# Fitting a nanobody to a PaaI family thioesterase

A binder that lands on a row of protein strands has few places to hide a side chain. On this PaaI family thioesterase from Negativicutes, the strands and nearby loops mix acidic, basic and greasy groups, so a partner must cover the hydrocarbon while giving polar atoms something to bond with.

Target: MEDWPAFIKDHFSTLPFFQFMEATVVHTARGQATIKLPMKPEYSNTYGIVHGGVVTALVDMAAGVALRTLKVRIVTVEVSTNYFEPVALDEELTAEARLVQEGRKILHADVQVFTREGKLVARGKTIYYIRGEDSAEYYGGPVK

Starting nanobody: EVQLVESGGGLVQAGGSLRLSCVASGIDISNDVLAWYRQPPGNERDWVATIGLQVIGYADSVKGRFTVSRDNAKNTLYLQMNSLEPEDTATYYCWDLYEDIWGQGTLVTVSS

A model of the two together, with the target as the first chain:
């Protein structure tokens, strides 16, 4: 594999959850990922704004992509999200995730979530457990 | 110690330009997320511009007139403000989102 972060960027959109959410990985580098997520009417809470759970899902998705650029298989241990602004149903969110600490078995990543304009609406802190080394065979290869 | 120090504010006539600087020390801003906010006299602090890893964004009120940038070699964030209007009068603050720290602010006064 010539460039593992680029492989992750190119193949991550094939995951069923990303396709369901219509999430797009727009950038990767070692320990970094940027994801765009369009909001949809189905995401509404009782007050007519985006449900907080959608933003938290985006935090987990972005951190997961960022950490997979390290060529490790991971599982989520903790996702913590602070919400600063309500999100409109016609918004497109951008999440920027960054590796902040790389331990032997534990990875920490921070995520910043922005509106289409670039205004901060949420911040996440995440913890993941490393299960082993990753490889291309785990990513959407039907006969691989 | 982590510090952000703004400079470049002052008095300017409407239609004029200013460039604000925010010099960081104790942190490396090259992989950071930084923003400019402003507080008009007697008002709340408003978002102006953001520069992150990939994201660059502006509030509608300044889009097309202000440009945010950074110089990683100088560890400095900039805000180029053109076509200034009296409503741009405010104290301008830089904010490091990752470290959650603010600078002390620099006053910009735009006279009509």
């Amino acid at each position: 594999m010539e460039d593992w972060p680029a492989f992750i960027k190119d193949h991550f959109s094939t995951l069923p959850f990303f396709q369901f959410m219509e999430a797009t990985v727009v950038h990767t580098a070692r320990g970094q990922a940027t994801i765009k997520l369009p909001m949809k009417p189905e995401y509404s809470n009782t007050y007519g704004i985006v449900h907080g759970g959608v933003v938290t899902a985006l935090v987990d998705m972005a951190a997961g992509v960022a950490l997979r650029t390290l060529k490790v298989r991971i599982v989520t241990v903790e996702v913590s999200t602070n919400y600063f602004e309500p999100v409109a149903l016609d918004e497109e969110l951008t999440a920027e995730a960054r590796l902040v600490q790389e331990g032997r078995k534990i990875l920490h990543a921070d995520v910043q979530v922005f509106t289409r304009e670039g205004k901060l609406v949420a911040r996440g802190k995440t913890i993941y457990y490393i299960r082993g080394e990753d490889s291309a065979e785990y990513y959407g290869g039907p006969v691989k | 110690e982590v510090q952000l120090v703004e400079s470049g504010g002052g008095l300017v006539q409407a239609g004029g330009s200013l460039r604000l600087s925010c010099v960081a020390s104790g942190i490396d801003i090259s992989n950071d997320v930084l923003a400019w906010y402003r507080q008009p006299p007697g008002n709340e602090r408003d978002w102006v511009a953001t520069i992150g890893l990939q994201v660059i964004g502006y509030a509608d009120s300044v889009k097309g007139r202000f440009t945010v940038s950074r110089d990683n070699a100088k560890n400095t964030l900039y805000l180029q403000m053109n076509s200034l209007e009296p409503e741009d009068t405010a104290t301008y603050y830089c904010w490091d989102l990752y470290e959650d720290i603010w600078g002390q602010g620099t006053l910009v006064t735009v006279s009509s």

All structures and outcomes here come from computer prediction, with nothing measured. Numbering runs sequentially along each chain and follows no antibody scheme.

Each step mutates the working design, the best so far, and is compared with it. Mutations are always in the nanobody, and target residues are labelled as such.

## G to H at position 52, L to N at position 53

Q: Should I expect this pair to leave binding intact, or change it?

A: Change it, much for the worse: the model finds no convincing placement. In CDR2, G52 grazes target E96, while L53 rests against it and bonds to it through the backbone. Histidine adds bulk and asparagine gives up greasy surface, and either could be responsible.

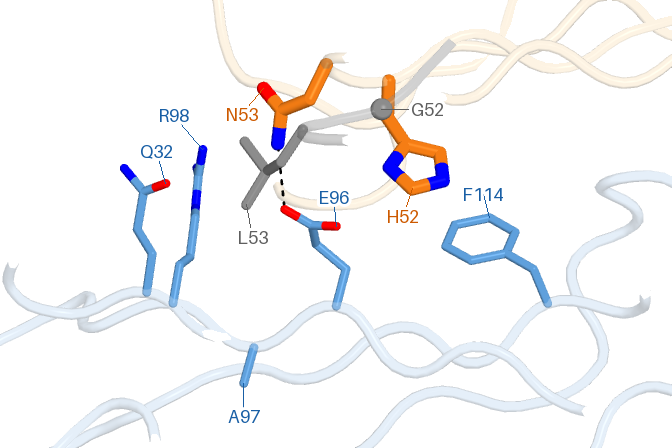
G52H and L53N near target E96 and R98, with old side chains gray, new ones orange and target residues blue. Only one of the repeated predictions is pictured each time, with dashes for its possible hydrogen bonds; the text counts only contacts that most of the models share.

## G to I at position 57, L to Y at position 97

Q: Do these mutations leave binding unchanged?

A: No, predicted binding drops sharply, and the pose becomes uncertain. G57 in CDR2 skims target E117 and G118. L97 in CDR3 lies against target Q112 and L120, with a backbone hydrogen bond to target R123. Both replacements are larger, so crowding is plausible at either spot.

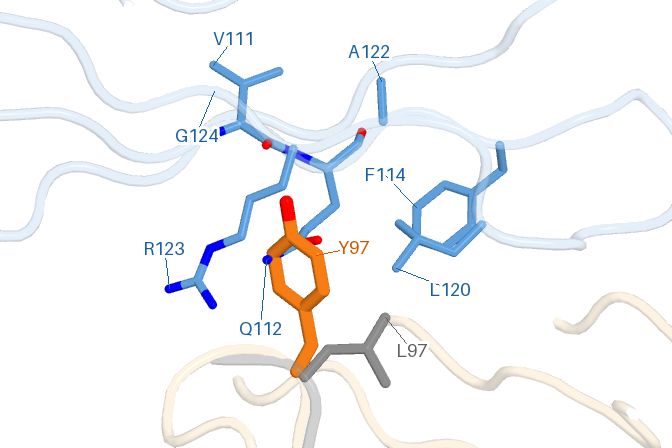
L97Y near target Q112, L120 and R123, laid onto the earlier design's pose.

## G to Y at position 57, Y to L at position 98

Q: Is this pair likely to strengthen binding?

A: No, it probably weakens it greatly, leaving no reliable pose. Position 57 gains a ring beside the target loop, while CDR3 loses the ring that lies against target R98 and D110. The two effects cannot be separated here.

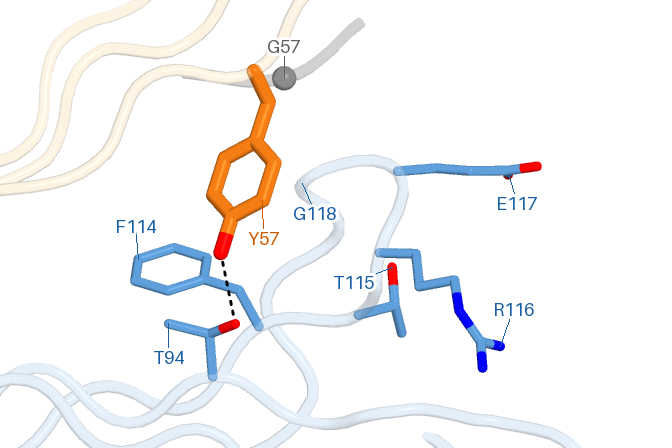
G57Y beside target E117 and G118.

## N to K at position 31, G to E at position 52

Q: How do these substitutions alter the interaction?

A: The predicted interaction is greatly diminished, with no settled pose. N31 in CDR1 bonds to target R98 through its backbone. Lysine would bring positive charge near that arginine, and glutamate at 52 negative charge near target E96, so repulsion is a possible cause.

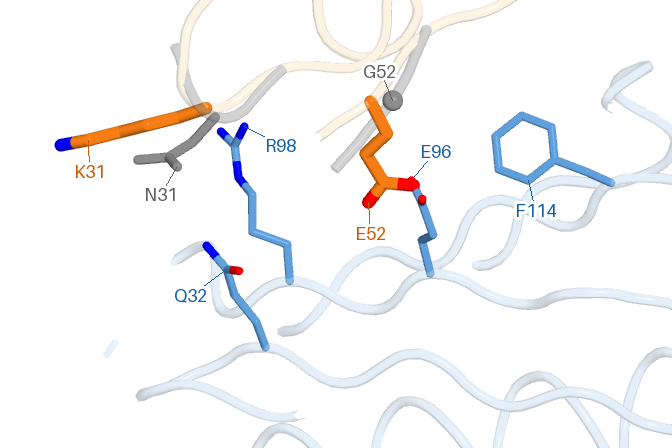
N31K and G52E near target R98 and E96, laid onto the earlier design's pose.

## G to L at position 57

Q: Should I expect this single mutation to preserve binding, or change it?

A: Change it, far for the worse in the prediction, which cannot place the nanobody reliably. All three large replacements at 57 fare alike, and this one acts alone. Glycine may be needed for its small size beside target E117 and G118, or for the backbone shapes it allows.

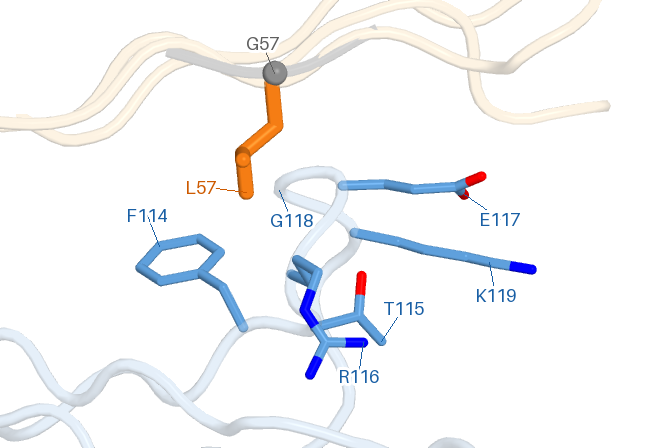
G57L beside target E117 and G118, laid onto the earlier design's pose.

## G to E at position 52, Q to H at position 54

Q: Does binding stay the same with this pair?

A: No, modelled binding falls steeply and the pose is unresolved. Q54 in CDR2 touches target H27 and T34 and hydrogen bonds to the former, which a shorter, stiffer histidine might not manage. Glutamate at 52 recurs and is a suspect, but it is never tested alone.

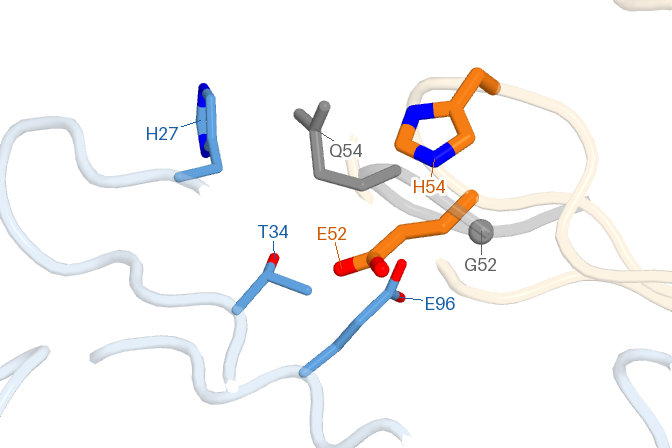
Q54H and G52E near target H27, T34 and E96, laid onto the earlier design's pose.

## G to S at position 52, D to N at position 100

Q: Are these mutations likely to strengthen binding?

A: No, they are probably neutral. S52 gains a hydrogen bond to target E96, while position 100 in CDR3 loses its faint contact with target R123. Q54 also loses its bond to target H27, and V55 its contact with target T94 and backbone bond to target E96. Gains and losses may cancel, and position 52 seems to have room for a small side chain.

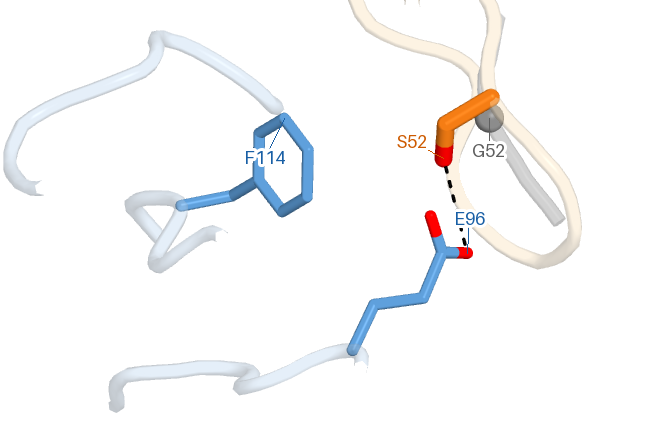
G52S beside target E96 and F114.

## N to E at position 31, V to I at position 33

Q: What do these substitutions do to the interaction?

A: It is predicted to be much diminished, without a trustworthy pose. Glutamate looks like a natural partner for target R98, but N31 bonds there through its backbone. V33, also in CDR1, already touches target Q112 and F114, so isoleucine's extra carbon may not fit. Neither mutation is isolated.

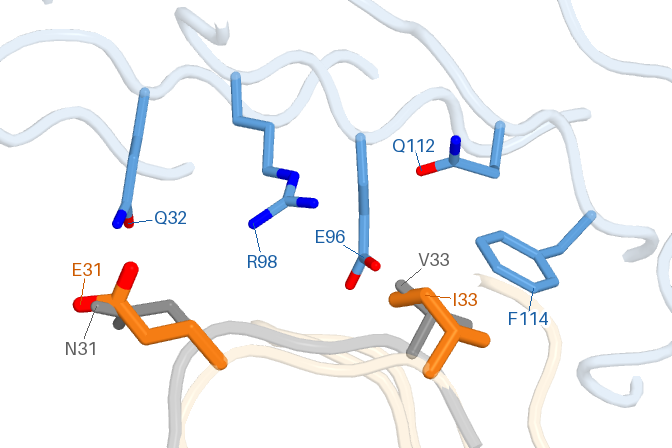
N31E and V33I near target R98, Q112 and F114.

## Y to L at position 58

Q: Should I expect binding to survive this mutation intact, or change?

A: Expect it to stay about intact. This CDR2 residue makes a backbone-to-backbone hydrogen bond with target E117, and leucine keeps it. The ring appears dispensable.

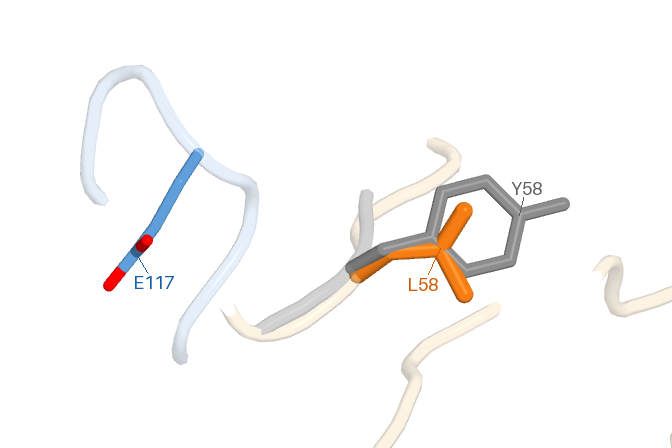
Y58L beside target E117.

## L to R at position 53, Q to P at position 54

Q: Does this pair leave binding unchanged?

A: No, computed binding goes far down, and no dependable pose emerges. Both original residues make backbone hydrogen bonds to target E96. Proline lacks a backbone NH and restricts the loop's shape, while arginine adds a long, charged chain. Either might disturb this grip.

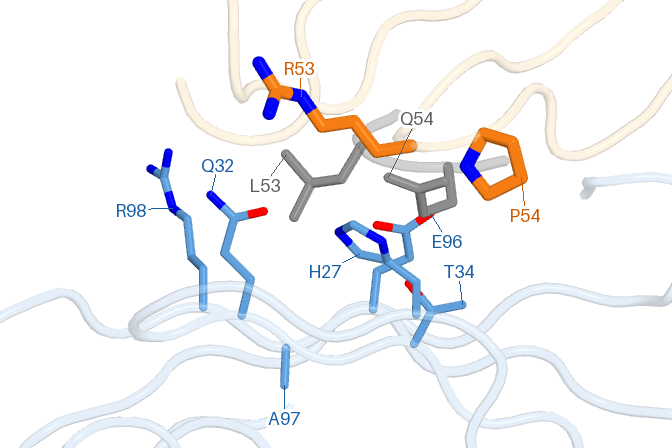
L53R and Q54P near target H27, E96 and R98.

## Y to R at position 58, Y to N at position 98

Q: Is replacing both tyrosines likely to strengthen binding?

A: No, it is probably neutral. R58 keeps the backbone bond to target E117, as leucine does. N98 still touches target R98 but no longer target D110, so neither ring seems essential. The working design is still the starting nanobody.

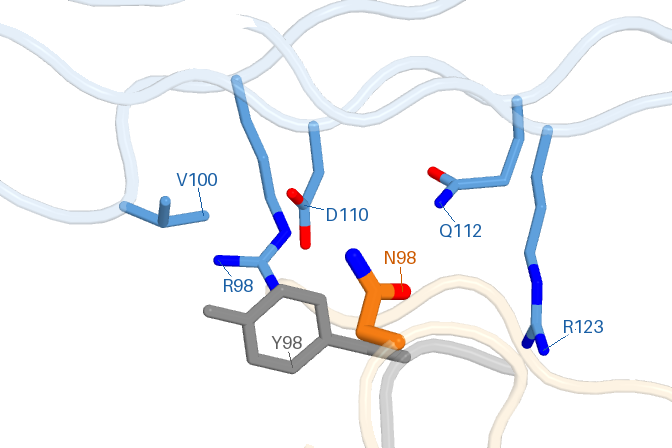
Y98N near target R98 and D110.

## L to G at position 97, Y to S at position 98

Q: How does this double substitution alter the interaction?

A: The predicted interaction is enhanced, and both mutations enter the working design. G97 gives up leucine's contacts with target Q112 and L120 but keeps its backbone bond to target R123. S98 trades tyrosine's contacts for another backbone bond to that arginine. Elsewhere, N31 settles against target R98 and Q54 leaves target T34. A slimmer CDR3 may let the backbone sit closer, though the credit belongs to the pair.

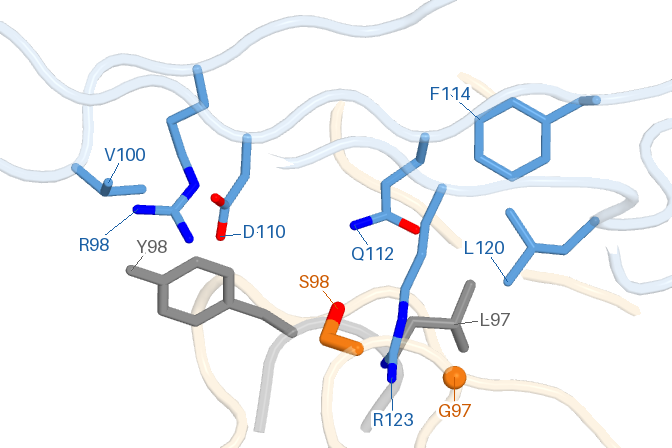
L97G and Y98S near target Q112, L120 and R123.

## Q to L at position 54

Q: Should I expect this mutation to leave binding intact, or change it?

A: Leave it essentially intact, according to the model. Leucine matches what glutamine now does, touching target H27 and bonding to target E96 through the backbone. The side-chain amide appears unnecessary, but with no gain, Q54 stays.

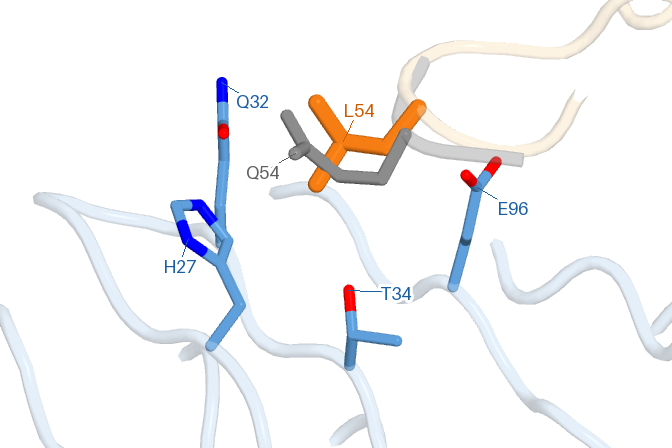
Q54L near target H27 and E96.

## T to A at position 50

Q: Is binding unchanged by this mutation?

A: No, predicted binding goes down. T50 in CDR2 leans on target F114 and hydrogen bonds to the backbone of target G118. Alanine loses both contacts and only brushes that glycine. Threonine's methyl and hydroxyl seem well matched to a spot that is part greasy, part polar.

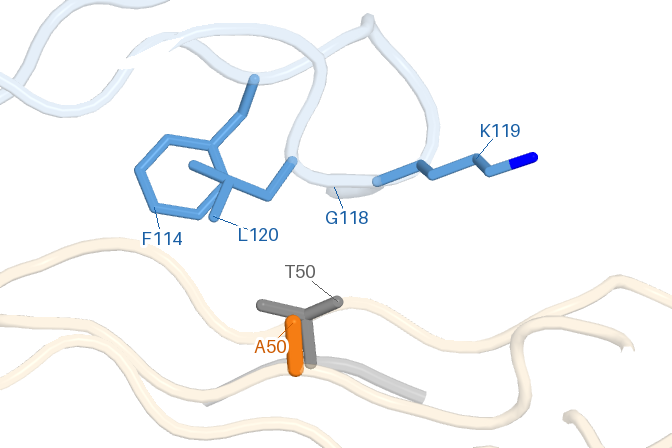
T50A near target F114 and G118.

## V to Y at position 55

Q: Is this mutation likely to strengthen binding?

A: No, it probably weakens it severely, and the model cannot settle on a pose. V55 in CDR2 nestles among target T94, E96 and F114, with a backbone bond to the glutamate. A space that suits valine is probably too tight for tyrosine.

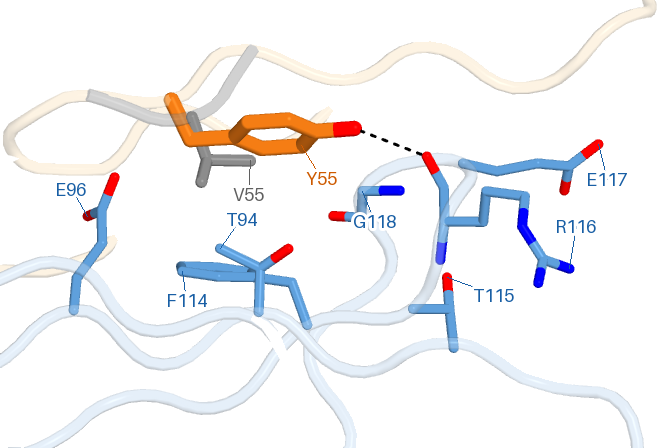
V55Y among target T94, E96 and F114.

## V to A at position 33

Q: How does this substitution affect the interaction?

A: The predicted interaction is greatly enhanced, and A33 joins the working design. Although smaller, alanine keeps the contacts with target Q112 and F114 and adds target L120. S98 gains a hydrogen bond to target Q112, while G97 loses its bond to target R123. Valine may hold the surfaces slightly apart, which would also fit the poor showing of the earlier isoleucine variant.

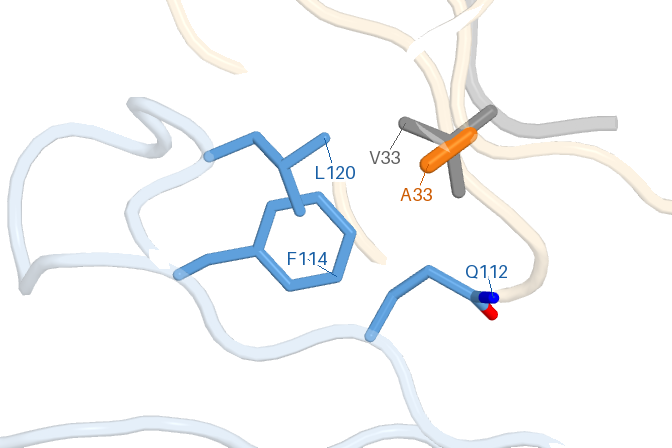
V33A against target Q112, F114 and L120.

## N to G at position 31, D to N at position 32

Q: Should I expect this pair to preserve binding, or change it?

A: Change it, for the better in the prediction, and both mutations are kept. G31 no longer rests against target R98 but retains its backbone bond there. At 32, a salt bridge to the same arginine becomes a neutral hydrogen bond, and A33 gains a backbone bond to target Q112. Glycine's flexibility might help CDR1 settle, but the contacts do not fully explain the gain or show which mutation supplies it.

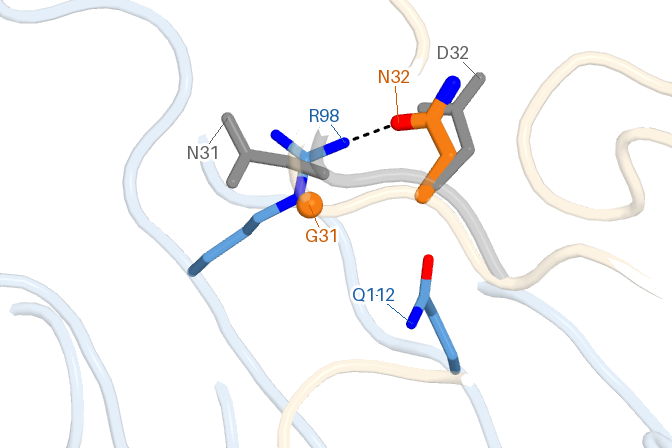
N31G and D32N near target R98 and Q112.

## What this target wants

The best design carries G31, N32, A33, G97 and S98. It has a confidently modelled interface and is predicted to bind far better than the start.

Final nanobody: EVQLVESGGGLVQAGGSLRLSCVASGIDISGNALAWYRQPPGNERDWVATIGLQVIGYADSVKGRFTVSRDNAKNTLYLQMNSLEPEDTATYYCWDGSEDIWGQGTLVTVSS

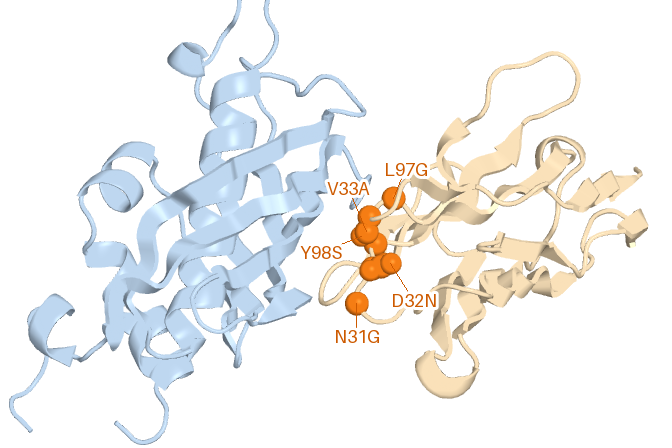
The final complex, with the target pale blue, the nanobody pale orange and side chains that differ from the start as orange spheres.

The predictions favor small side chains and close backbone contact in CDR1 and CDR3. The clearest case is alanine at 33, against target Q112, F114 and L120. G31 and N32 are favored as a pair at target R98, as are G97 and S98, with the serine bonding to target Q112 and R123.

In CDR2, they favor threonine at 50 for its mixed chemistry, compact valine at 55 and glycine at 57. The backbone of positions 53 to 55 holds target E96, while 54 tolerates leucine and 58 tolerates leucine or arginine. Around this core, W47 covers the target loop from E117 to K119, W95 touches target F84 and L120, and E99 forms a salt bridge with target K125, though none of the three is varied.

The predictions argue against bulk at 55 or 57 and against trimming T50 to alanine. Large residues at 52, charges at 31, replacements at 53 and proline at 54 also look risky, although that evidence comes only from paired mutations.